Designing a minibinder for a LytTR DNA-binding domain

An exposed β-strand edge poses a double chemical problem: its backbone needs hydrogen-bond partners, while the side chains around it need a surface of matching shape and polarity. The target here, a LytTR family transcriptional regulator DNA-binding domain-containing protein from Paenibacillus polymyxa, offers such an edge to a 68-residue minibinder. Every structure and outcome below is a computational prediction, and none comes from an assay.

Target sequence: MIEDDHEIFGTEVVEIGELARVGFFKVSDIFFVDIFKPKKNYEVPRFHTKQGIFTVTLTLSDVKEGLPSLTALDGGRLINLKNVDFIEETPYGPIVHFLDTDYTTQMAQRKLKYFRHLVKKEPKIRRNFKEI

Starting binder: FKLLVDLPEEGRKILIDVDELIEEYGVEDDETVTVILPVNDDYALEVTIIVSDGEPMAIVNLVPASSQ

Initially, binder strand 1 pairs with the backbone of target A20 and V22. Strand 4 meets the target loop around K39, and strand 5 crosses a largely nonpolar surface. Each step mutates the baseline, the best binder so far, and is compared with it. Residues belong to the binder unless marked as the target's.

Problem 1. What does S52N, on strand 4, do?

Solution. Computed binding is about unchanged, and the baseline stays. Both small polar side chains rest against target K39.

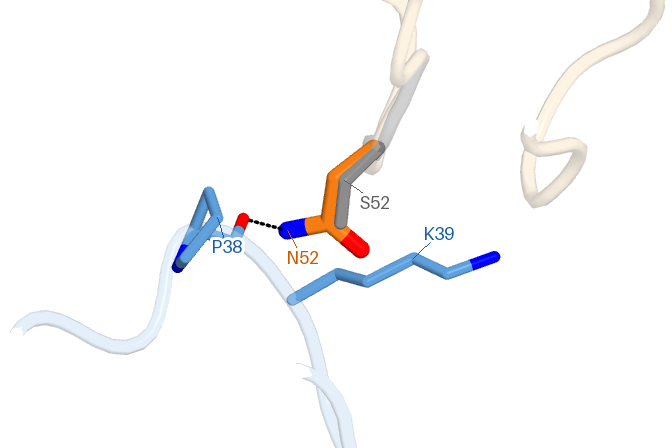
S52N beside target P38 and K39, with the old side chain gray, the new one orange and target residues blue. These views use one predicted model apiece and draw its polar contacts as dashes; some don't hold up in repeat predictions, and the text doesn't count them.

Problem 2. How does L3P, on strand 1, fare?

Solution. It scores far below the baseline. L3 lies against target V22, whereas the mutant cannot be placed reliably. Proline probably both removes that packing and distorts the pairing strand.

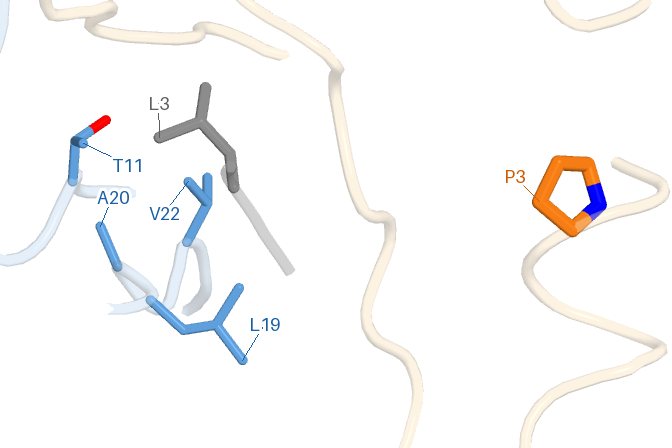
L3P laid onto the baseline pose, near target T11, L19, A20 and V22.

Problem 3. What follows from M57Y and V60W on strand 5?

Solution. Computed binding falls sharply. M57 contacts target F36, P38 and T55, while V60 meets target F9 and V22 and hydrogen-bonds through its backbone to target T11. No dependable complex emerges with the aromatic replacements, either of which may be too bulky.

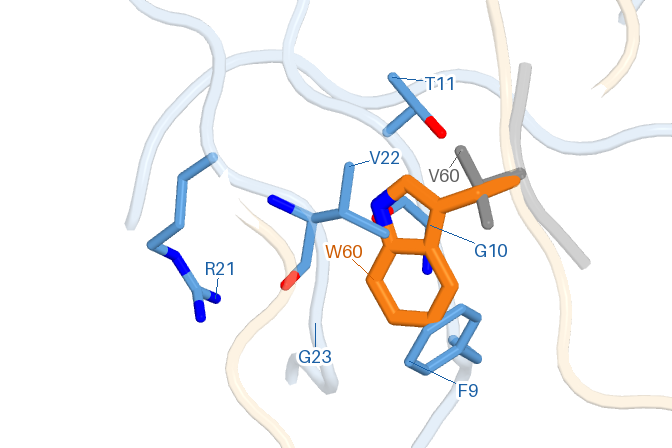
V60W superposed on the baseline pose, among target F9, T11 and V22.

Problem 4. How does strand 5 respond to I59Y?

Solution. The mutation is predicted to impair binding. I59 fits against target V44, T55, V56 and T57. Tyrosine keeps the threonines but trades both valines for target P38 and Y42, and S52 and M57 each lose a contact. The long ring seems a poorer match for this aliphatic patch.

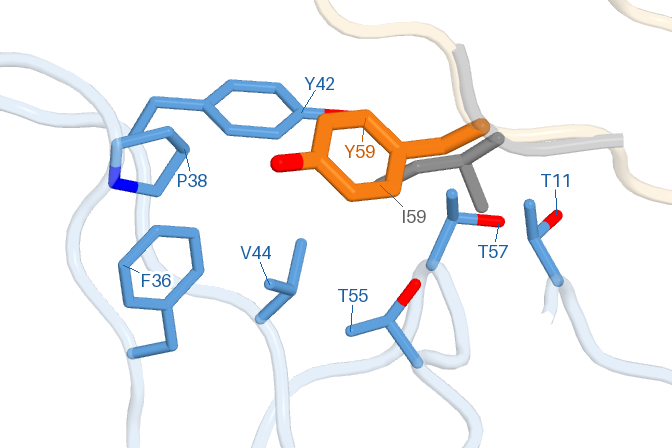
I59Y among target P38, Y42, V44, T55 and T57.

Problem 5. What happens with L3V on strand 1?

Solution. Computed binding goes down. Valine keeps target V22 and adds target A20, but K2 loses its backbone hydrogen bond to that alanine, and V60 leaves target F9. A shorter, β-branched side chain may seat the strand differently.

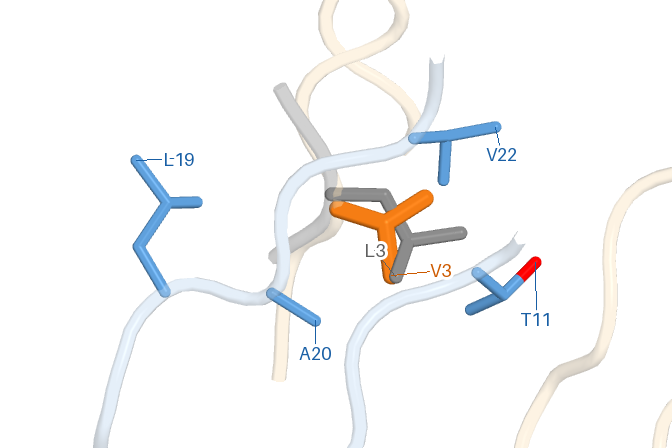
L3V beside target A20 and V22.

Problem 6. What about L4I on strand 1 with I59V on strand 5?

Solution. The pair is inferior by the score. I4 preserves leucine's packing against target L19 and its backbone pairing. V59 retains target V56 and T57 but loses target V44 and T55. Elsewhere, N61 gains target T57 and S52 leaves target K39. The contacts point toward position 59, though this step cannot separate the mutations.

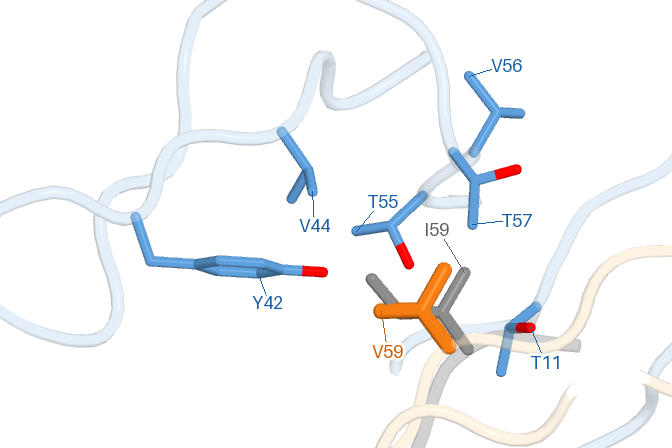
I59V near target V44, T55, V56 and T57.

Problem 7. How do I50Y and V60F, on strands 4 and 5, compare with the baseline?

Solution. They score far below it. I50 normally nestles against target P38, K39 and Y42, and V60 against target F9 and V22. The mutant has no trustworthy placement, perhaps because one or both rings crowd these sites.

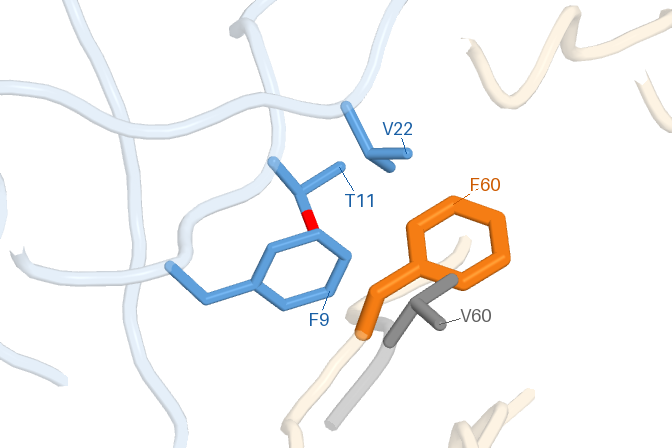
V60F laid onto the baseline pose, near target F9, T11 and V22.

Problem 8. What does F1H do at the N-terminus?

Solution. Computed binding goes up, and F1H joins the baseline. Both rings merely graze target E18 and A20, and M57 loses target T55. Histidine may suit an exposed spot near glutamate, but the contacts do not explain the gain.

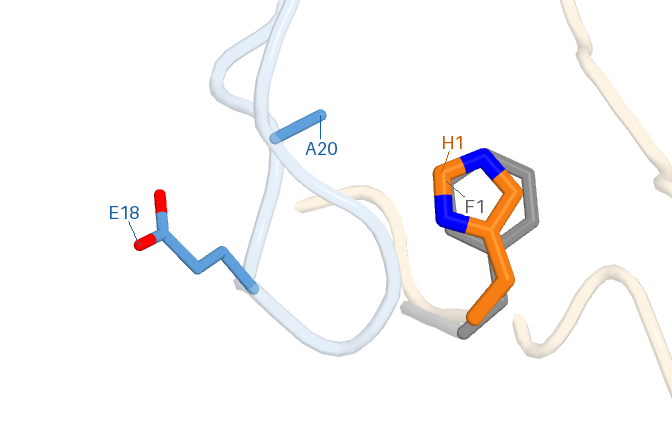
F1H near target E18 and A20.

Problem 9. What comes of S52N on strand 4 with E55R on strand 5?

Solution. The pair is predicted to improve binding, and both mutations are carried forward. N52 keeps target K39 and adds a hydrogen bond to the backbone of target P38. R55 leans on target I16, as glutamate does. P8 picks up target F24, while L7 releases target F9. The new bond or the reversed charge may help, but S52N alone is neutral in step 1 and E55R is untested alone, so credit belongs to the pair.

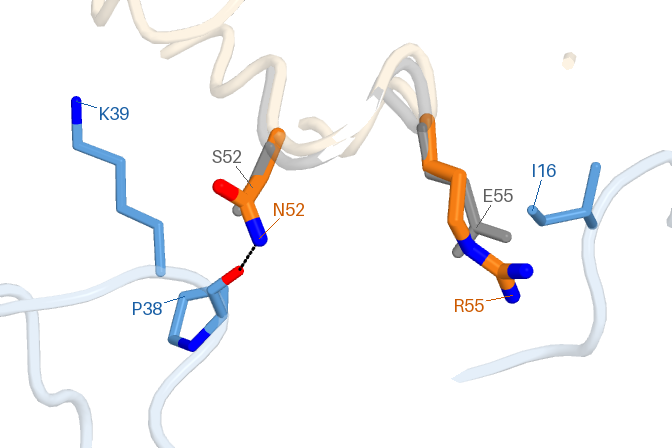
S52N and E55R with target I16, P38 and K39.

Problem 10. How does V5L affect strand 1?

Solution. Computed binding drops steeply. Leucine keeps valine's contact with target V22 and also reaches target F9, but P8 loses target F24. The extra bulk may disturb neighboring packing.

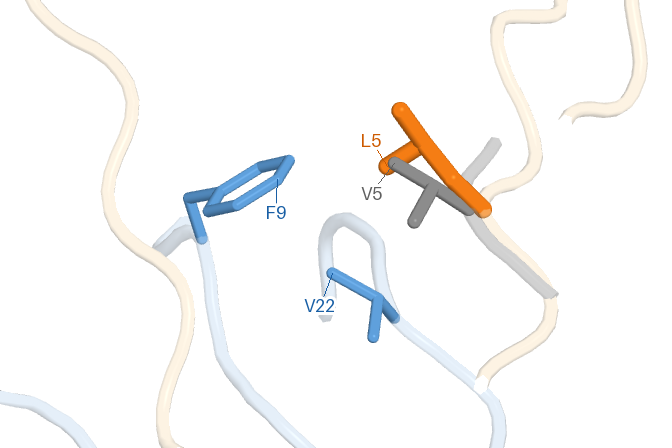
V5L beside target F9 and V22.

Problem 11. What results from E46L on strand 4 and L62W on strand 5?

Solution. The mutant is greatly inferior by the score. E46 only brushes target T57, whereas L62 sits against target F9 and F24. Tryptophan may not fit beside those rings, but the bound arrangement is uncertain and either mutation could be responsible.

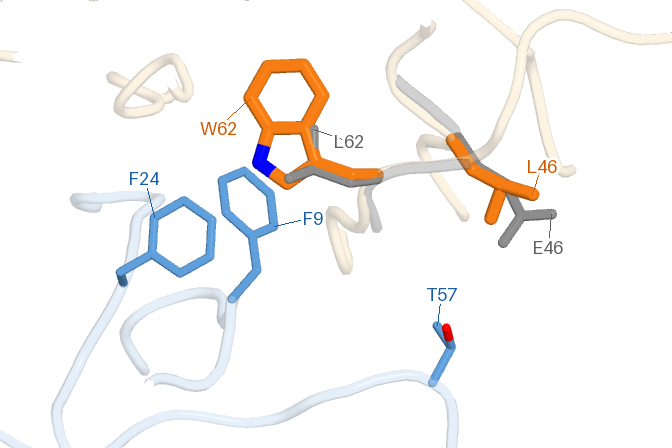
L62W and E46L overlaid on the baseline pose, with target F9, F24 and T57.

Problem 12. And E31F on strand 3 with L62F on strand 5?

Solution. These are predicted to impair binding severely. E31 scarcely reaches target K39, while L62 engages target F9 and F24. No reliable complex is found. Both aromatic replacements suggest a preference for leucine at 62, though neither is isolated.

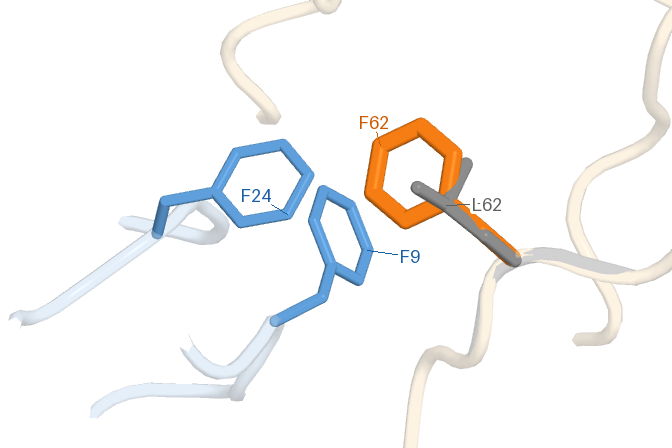
L62F laid onto the baseline pose, beside target F9 and F24.

Problem 13. What do D6G on strand 1 and I50R on strand 4 do?

Solution. Computed binding plunges. D6 forms a salt bridge with target R21 and pairs with the backbone of target V22, and I50 covers target P38, K39 and Y42. The mutant's placement is unresolved. Glycine removes the charge and may loosen the strand, while arginine may repel the target's lysine.

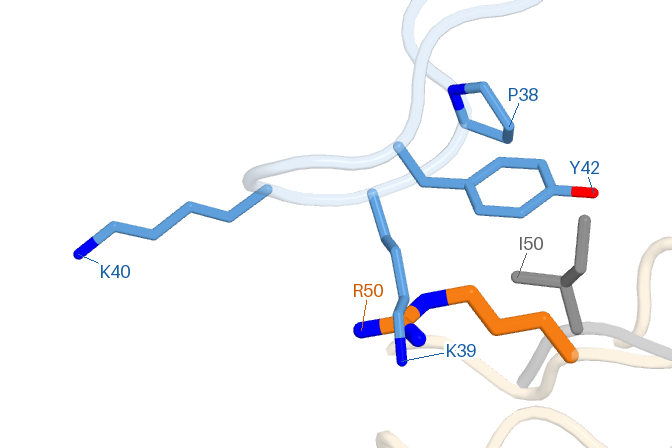
I50R superposed on the baseline pose, near target P38, K39, K40 and Y42.

Problem 14. How does L15H, on strand 2, fare?

Solution. It scores below the baseline. Leucine's faint contact with target L19 disappears, P8 leaves target F24, and L7 gains target F9. Leucine may matter more for supporting the binder's own sheet.

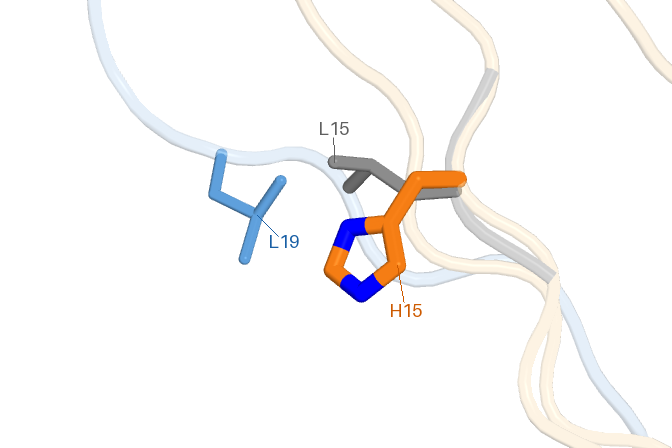
L15H near target L19.

Problem 15. What is the effect of L3N on strand 1?

Solution. Binding is predicted to be greatly impaired. Asparagine is near leucine in size, but its polar amide is probably a poor partner for target V22, and the mutant finds no convincing position.

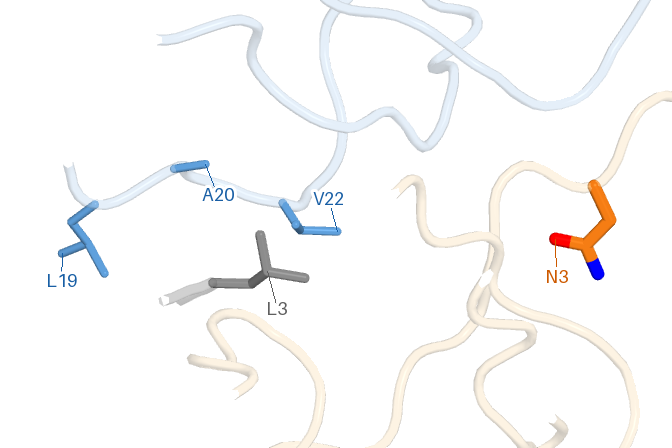
L3N overlaid on the baseline pose, with target L19, A20 and V22.

Problem 16. What follows from N52D and N61Q, on strands 4 and 5?

Solution. The pair scores far below the baseline. D52 loses both the bond to target P38 and the contact with target K39, plausibly because aspartate cannot donate a hydrogen bond to a backbone carbonyl. Q61 settles against target T57, which N61 only skims, and P8 loses target F24. Each mutation's share is unknown.

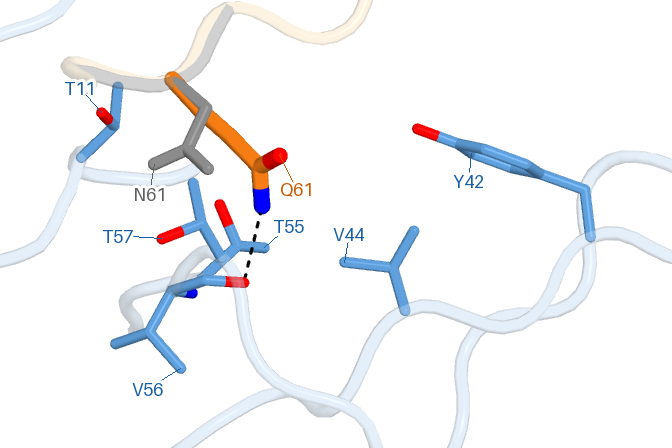
N61Q near target T55, V56 and T57, with the old binder laid onto the new pose.

Problem 17. What does A58T do on strand 5?

Solution. Computed binding goes down. Both residues hardly reach target T11. N61 gains a hydrogen bond to target T57 and L7 meets target F9, while P8 loses target F24. These mixed changes give no clear explanation.

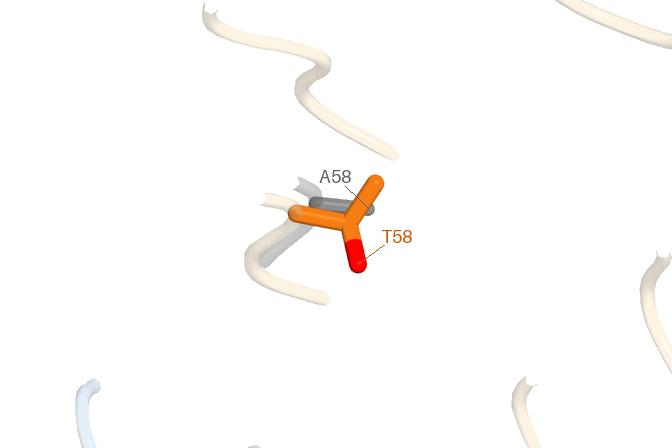
A58T, with no target residue close enough to draw.

Problem 18. How does I59V fare by itself?

Solution. It is far inferior by the score. The binder shifts, so that V59 abandons target V44, T55, V56 and T57 and just grazes target Q106, while I50 loses target P38. Taken with I59Y, this suggests that the patch needs isoleucine's particular size and shape.

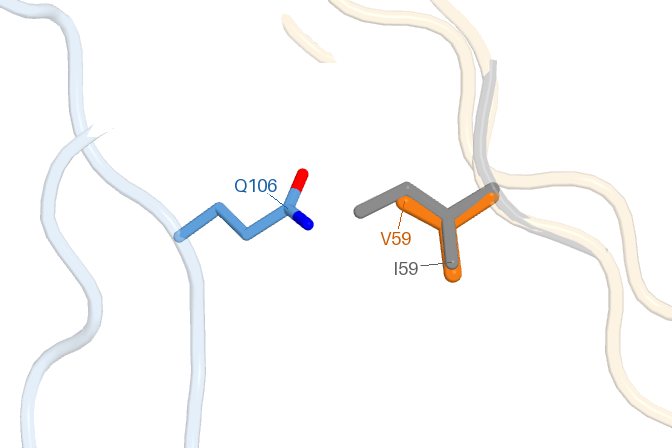
I59V and target Q106, with the old binder laid onto the new pose.

Problem 19. What happens with L3A on strand 1?

Solution. Computed binding falls a long way, and no credible complex remains. Alanine is probably too short to replace leucine against target V22. With proline, valine and asparagine also losing, both reach and nonpolar character appear to matter.

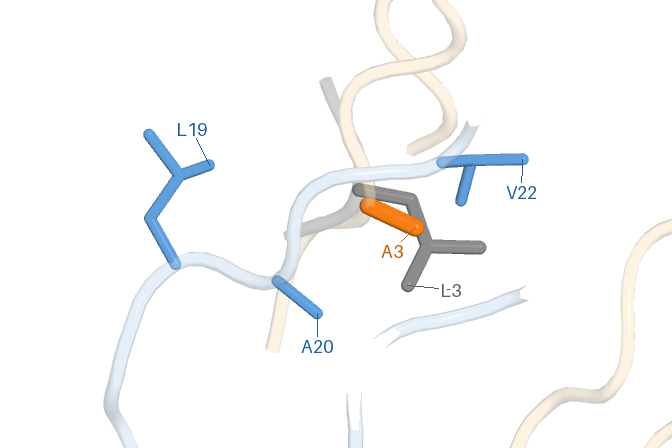
L3A laid onto the baseline pose, near target L19, A20 and V22.

The best design overall comes from step 9, carries F1H, S52N and E55R, and scores above the start.

Final binder: HKLLVDLPEEGRKILIDVDELIEEYGVEDDETVTVILPVNDDYALEVTIIVNDGRPMAIVNLVPASSQ

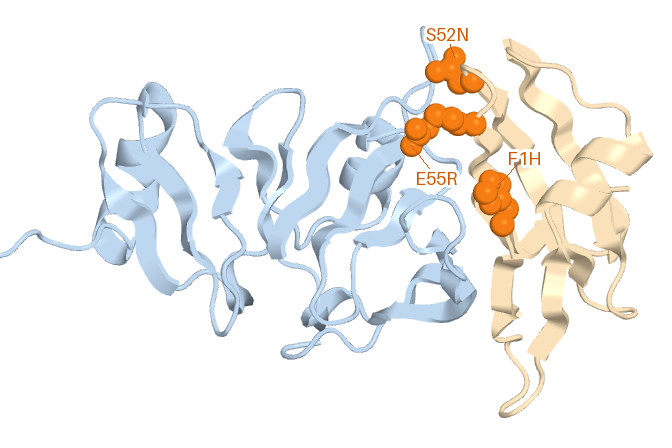
The final complex, with the target pale blue, the binder pale orange and the side chains changed by F1H, S52N and E55R as orange spheres.

The predictions favor a binder whose K2, L4 and D6 pair with the backbone of target A20 and V22, with D6 also bridging to target R21. Closely fitted aliphatic side chains carry the packing: L3 and V5 on target V22, I50 on the target's P38 loop, I59 on the target's V44 and V56 patch, and V60 and L62 around target F9. M57 covers target F36 and P38, and P8 meets target F24. At the rim, the predictions favor H1 and the combination of R55 with the hydrogen-bond donor N52.

They disfavor shortening L3 or making it polar, enlarging V5, resizing I59, and introducing L15H or A58T. Aromatics at 50, 57, 60 and 62, glycine at 6, arginine at 50 and aspartate at 52 also look unfavorable, although that evidence comes only from paired mutations.